# Designing a nanobody against a glutaredoxin domain-containing protein

Target, a glutaredoxin domain-containing protein: MNVKVYSKVNCFPCKLTKRWLSEHNVNYDYEEFDPKEEADYAVVRERLMEYGFMSFPVVTITDDENNVINKWSGFAPNKLKSLIK

Starting nanobody, numbered sequentially along the chain: QVQLQESGGGLVQAGGSLRLSCAASGTSISLYIFGWYRQAPGKERELVAGIYSASITYYADSVKSRFTISRDNAKNTVYLQMNSLKPEDTAVYYCAADYLGRNFDTYWGQGTQVTVSS

Computed backbone of the complex, before any changes:
Amino acid sequence: MNVKVYSKVNCFPCKLTKRWLSEHNVNYDYEEFDPKEEADYAVVRERLMEYGFMSFPVVTITDDENNVINKWSGFAPNKLKSLIK
Amino acid sequence: QVQLQESGGGLVQAGGSLRLSCAASGTSISLYIFGWYRQAPGKERELVAGIYSASITYYADSVKSRFTISRDNAKNTVYLQMNSLKPEDTAVYYCAADYLGRNFDTYWGQGTQVTVSS
């Protein structure tokens, strides 16, 4: 099971999510987008909006075959708790 | 939409204290999450403190235990209490707000200068 966090530079809820995962010993990948890199940032923002997300961070949970098991946006402790059963 | 006005900056000696204010207008601050950021000359802007809800806050390691972020919904204002100031805290401080955590496009104030002399 693979946890990935999509974030942006200087994102407060992203830092809360990263801290939560680290404090609960959950392994995760972290990718950070810089709004100053306008072309790359615009592509990511549009892609997330197409999936119905309005905020960073976006968290995705995939199995070993890269199937998406779950995804959400924002700092969501109730959803993060599902990762530590 | 929301308009943010920072105040409370100035010149202070090392070890001193300042309280920054971020007055919001145009809507109630209760629907927003807030951050205080700073930018020193020649450096990138950095998140200093954030307030997600009444009980959930964040502080950069460089300011932890010295700075306190708070909000006053009755005055529609967010504060940054800065204690034990150091010369390296010298920067322009910015208040920033995200409606309902929607942070693709953040609202920024114009900034207030804080200068800490040795």

However plausible they seem, all structures and binding effects here were computed, not measured.

## 1. Leucine at position 104

The first variant had leucine in place of Phe104 in the nanobody's CDR3. The ring had lain against target Arg45, Leu48, Met49 and Phe53 through Phe56, while its backbone hydrogen-bonded to target Tyr41. The modelled interaction got weaker. No reliable pose emerged, but leucine probably filled this largely hydrophobic pocket less well.

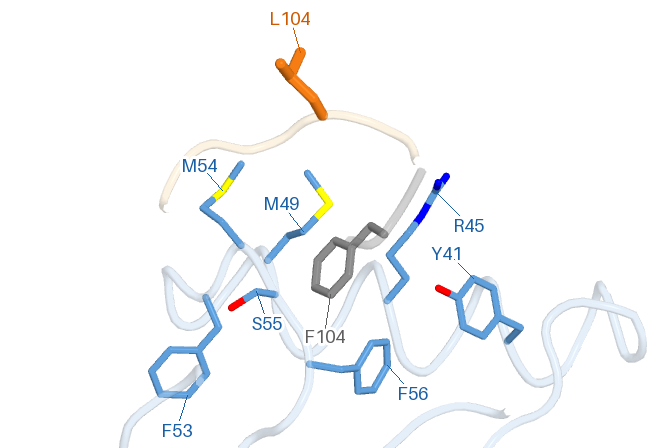
Leucine (orange) in place of Phe104 (gray), overlaid on the earlier pose, with target residues including Tyr41, Met49 and Phe56 in blue. Here and below, any dashes link polar atoms that lie close in one sampled model; the text counts only contacts that most of the models share.

## 2. Leucine at position 103

Next came leucine in place of CDR3's Asn103, which had touched and hydrogen-bonded to target Lys8 and Phe56. The swap was predicted to diminish binding. The variant could not be placed with confidence; leucine's inability to form side-chain hydrogen bonds may have mattered.

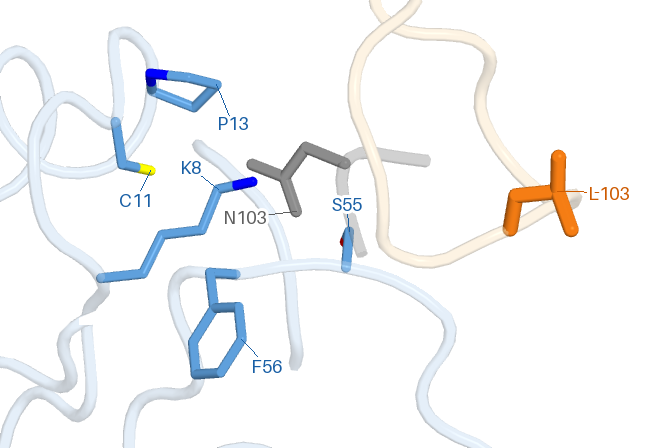
Leucine in place of Asn103, overlaid on the earlier pose near target Lys8 and Phe56.

## 3. Tryptophan at position 103

Tryptophan in place of the nanobody's Asn103 altered the same link to target Lys8 and Phe56. This was a far poorer predicted binder. Its pose was also uncertain, but both failures suggested that the site suited a compact polar group.

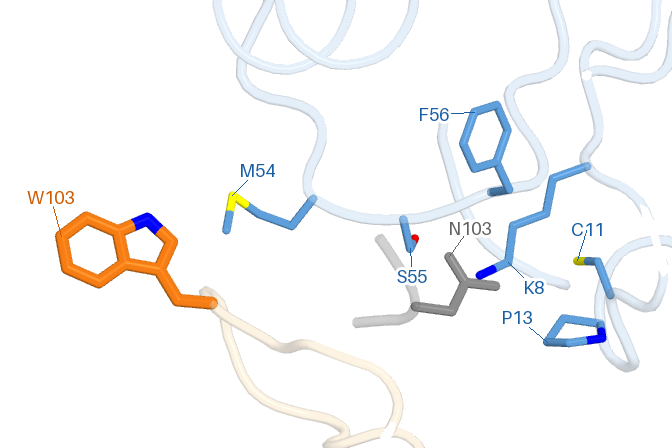
Tryptophan in place of Asn103, overlaid on the earlier pose near target Lys8, Met54 and Phe56.

## 4. Leucine at position 101

This variant carried leucine in place of CDR3's Gly101, which had only grazed target Ser55. Predicted binding was essentially unchanged, and the swap was dropped. Leucine just brushed target Met54. Nanobody Asp98 gained a salt bridge to target Lys8 while nanobody Asp105 lost one to target Arg45, among other shifts that may have cancelled out.

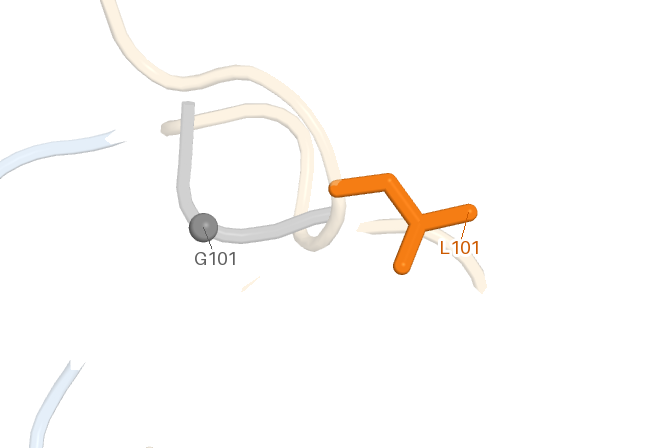
Leucine in place of Gly101, with the old binder overlaid on the new pose and no target residue close enough to draw.

## 5. Valine at position 104

Valine in place of the nanobody's Phe104 changed the residue nestled among target Arg45, Met49 and Phe56. The variant was less likely to bind, by the model. No dependable pose was found; like leucine, valine presumably left some of the pocket empty.

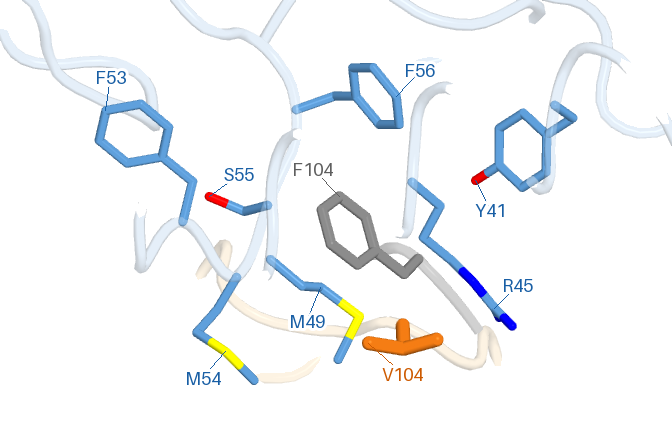
Valine in place of Phe104, overlaid on the earlier pose among target Arg45, Met49 and Phe56.

## 6. Phenylalanine at position 50

In CDR2, phenylalanine in place of Gly50 added a side chain where there had been only faint contact with target Phe12. The swap was predicted to boost binding, making this the best design so far. The ring met Phe12, Lys15 and Leu16 on a target helix, plausibly burying more nonpolar surface. Nanobody Asp98 also came against target Phe12, and nanobody Thr106 hydrogen-bonded to target Asn10, although the Asp105 salt bridge was lost.

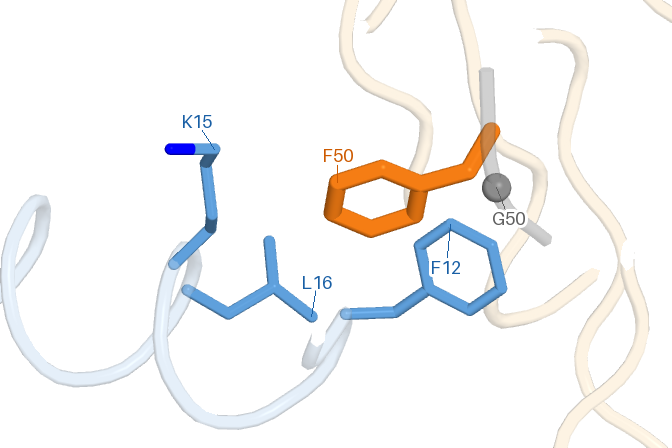
Phenylalanine in place of Gly50, beside target Phe12, Lys15 and Leu16.

## 7. Alanine at position 98

With Phe50 retained, the next variant had alanine in place of CDR3's Asp98, which had rested against target Phe12. It was predicted to bind much more weakly. Alanine scarcely reached Phe12, and nanobody Asn103 lost its hold on target Lys8. The acid may have helped organize the loop near that positive charge.

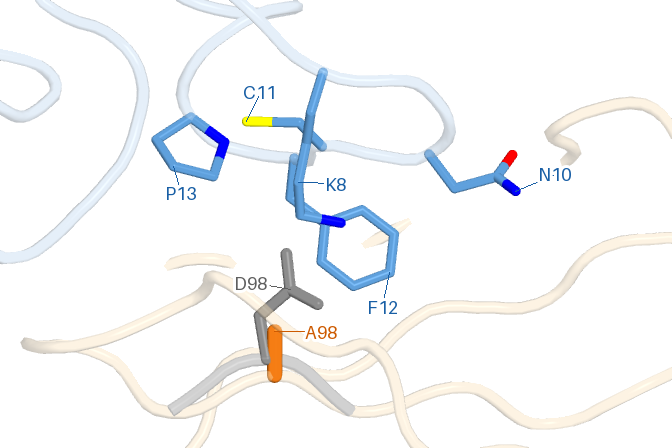
Alanine in place of Asp98, near target Lys8 and Phe12.

## 8. Isoleucine at position 104

Isoleucine in place of the nanobody's Phe104 removed a ring that touched target Arg45, Met49 and Met54 through Phe56. The modelled interaction got much weaker. Isoleucine reached only target Tyr41 and Phe56, and nanobody Arg102 ended up near the like charge of target Arg45. Hydrophobicity alone seemed insufficient without the broad aromatic shape.

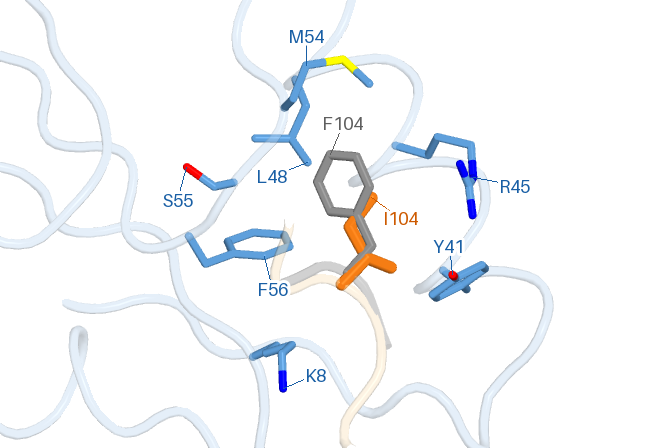
Isoleucine in place of Phe104, among target Tyr41, Arg45 and Phe56.

## 9. Glutamate at position 98

Glutamate in place of the nanobody's Asp98 lengthened the acid lying against target Phe12. The result was a better predicted binder and became the best design so far. Glu98 formed a salt bridge with target Lys8, touched Cys11 and Phe12, and hydrogen-bonded to the Phe12 backbone. The extra methylene probably brought these partners within reach.

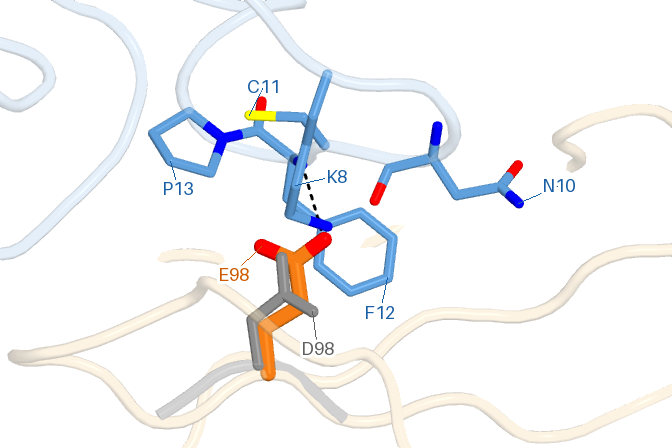
Glutamate in place of Asp98, near target Lys8, Cys11 and Phe12.

## 10. Tyrosine at position 50

The design carrying Phe50 and Glu98 then received tyrosine in place of Phe50, whose ring contacted target Phe12, Lys15 and Leu16. By the model, it became far less likely to bind. The pose was unreliable, so crowding or burial of the added hydroxyl remained only a possible cause.

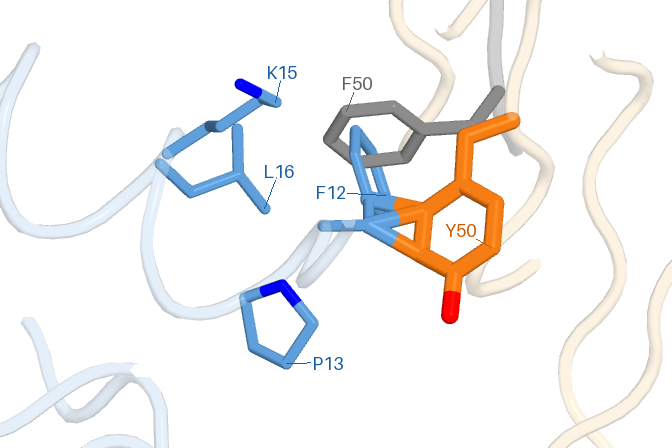
Tyrosine in place of Phe50, beside target Phe12, Lys15 and Leu16.

## 11. Proline at position 101

Another variant had proline in place of the nanobody's Gly101, which lightly touched target Met54 and Ser55. It was predicted to bind more tightly and became the best design so far. Proline made the same faint contacts, so these did not explain the gain. It may have stiffened CDR3 in a useful shape, as leucine could not.

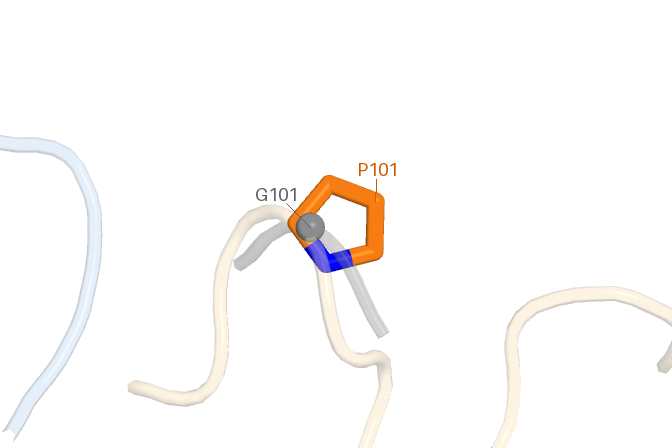
Proline in place of Gly101, with no target residue close enough to draw.

## 12. Arginine at position 52

With Pro101 carried forward, arginine in place of CDR2's Tyr52 changed the side chain lying against target Leu16 and Phe75. The swap was predicted to diminish binding. Arginine found no lasting partner, although nanobody Leu100 picked up target Pro13. A flexible, charged chain was probably ill suited to this nonpolar patch.

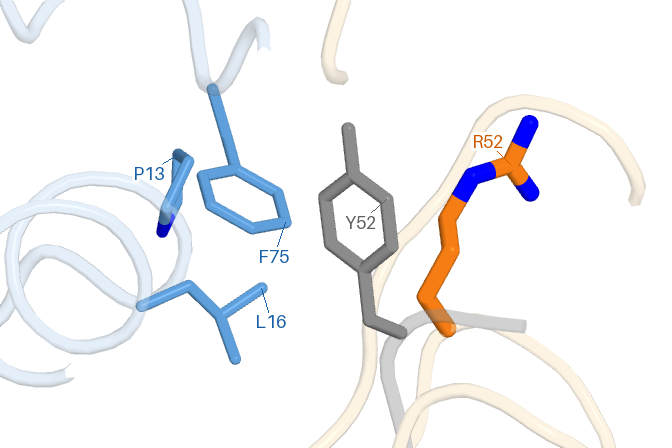
Arginine in place of Tyr52, near target Pro13, Leu16 and Phe75.

## 13. Glycine at position 50

Glycine in place of the nanobody's Phe50 restored the starting residue, removing the ring from target Phe12, Lys15 and Leu16. The modelled interaction stayed about as strong, and Phe50 was kept. Glycine hardly touched Phe12, and some neighboring contacts lapsed, but nanobody Tyr52 gained target Phe12 and Pro13. This may have compensated; the ring's earlier benefit apparently depended on the surrounding sequence.

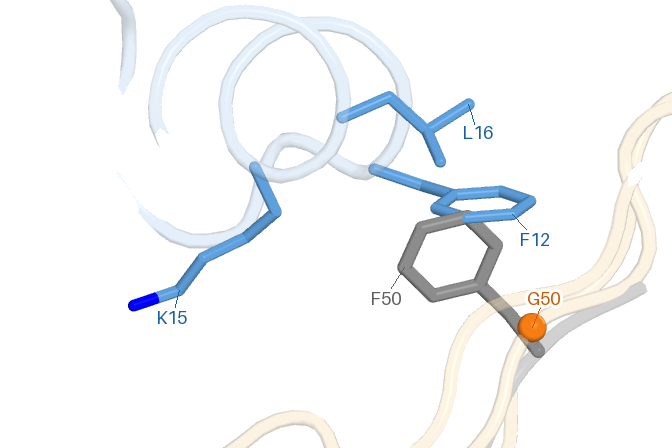
Glycine in place of Phe50, beside target Phe12, Lys15 and Leu16.

## 14. Tyrosine at position 33

In CDR1, tyrosine in place of Ile33 enlarged a residue touching target Phe12 and Pro13. This variant was a much poorer predicted binder. Tyrosine kept both contacts, but nanobody Tyr52 lost target Leu16 and Phe75, and nanobody Tyr58 lost target Arg19. The added bulk probably displaced CDR2.

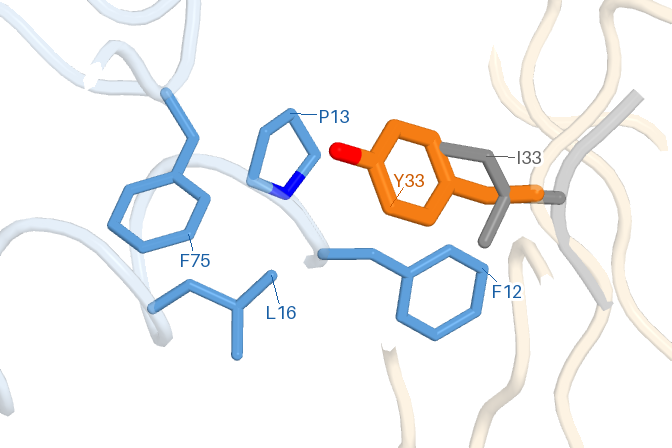
Tyrosine in place of Ile33, near target Phe12, Pro13, Leu16 and Phe75.

## 15. Valine at position 33

Valine in place of the nanobody's Ile33 shortened the same side chain beside target Phe12 and Pro13. Predicted binding held about level, and Ile33 stayed. Valine kept only Phe12, while nanobody Leu100 took up Pro13, perhaps offsetting the loss.

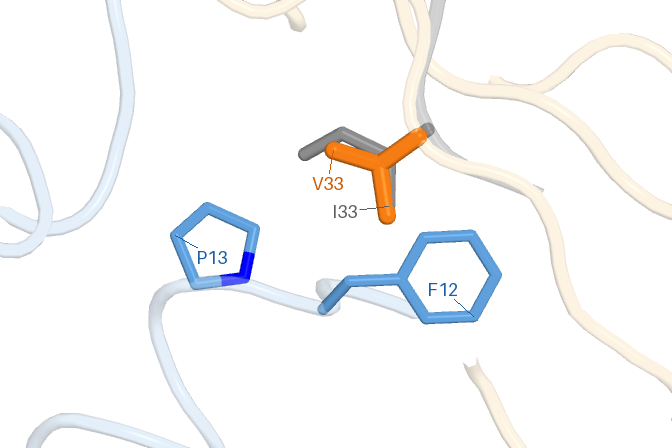
Valine in place of Ile33, beside target Phe12 and Pro13.

## 16. Isoleucine at position 52

Isoleucine in place of the nanobody's Tyr52 removed the ring from target Leu16 and Phe75. The modelled interaction got far weaker. Isoleucine only skimmed Leu16, nanobody Ile56 lost that same partner, and nanobody Thr57 lost its backbone hydrogen bond to target Arg19. Together with the arginine result, this suggested that the ring helped seat CDR2.

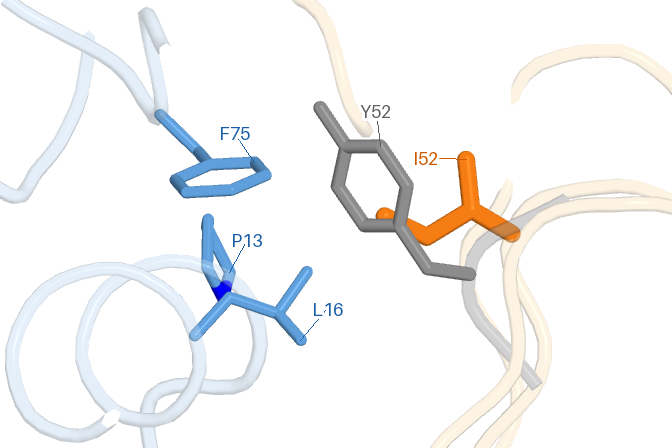
Isoleucine in place of Tyr52, near target Pro13, Leu16 and Phe75.

## What the predictions favor

The best design overall, variant 11, combined Phe50, Glu98 and Pro101. It had a confidently modelled interface and was predicted to bind far more tightly than the start.

Final nanobody: QVQLQESGGGLVQAGGSLRLSCAASGTSISLYIFGWYRQAPGKERELVAFIYSASITYYADSVKSRFTISRDNAKNTVYLQMNSLKPEDTAVYYCAAEYLPRNFDTYWGQGTQVTVSS

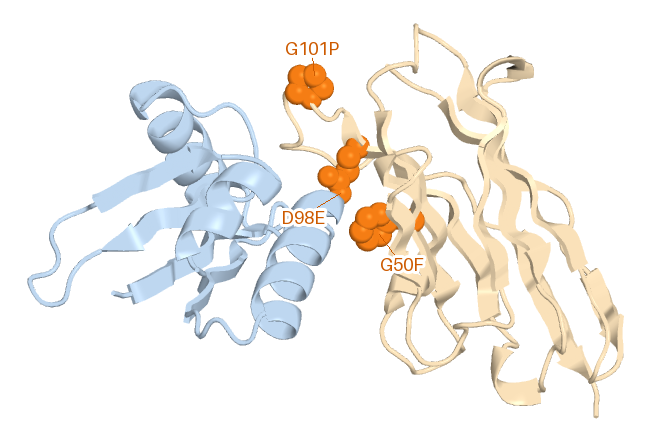
The final complex, with the target pale blue, the nanobody pale orange and the changed side chains as orange spheres.

The predictions favored aromatic rings at two nanobody positions: Phe104 in the target pocket lined by Arg45, Met49, Met54 and Phe56, and Tyr52 against target Leu16 and Phe75. Along the target's Phe12 helix, they favored isoleucine or valine at nanobody position 33 and phenylalanine at 50, although glycine later served about equally well there.

Near target Lys8, they favored compact, polar Asn103 and the longer acid Glu98 in the nanobody. In the final model, Glu98 kept its hydrogen bond to the target Phe12 backbone, though the salt bridge was no longer evident. Proline was preferred at nanobody position 101, despite little direct contact.

The nanobody swaps to avoid, by these predictions, were aliphatic residues at 104, isoleucine or arginine at 52, large hydrophobic residues at 103, alanine at 98, and tyrosine at 33 or 50.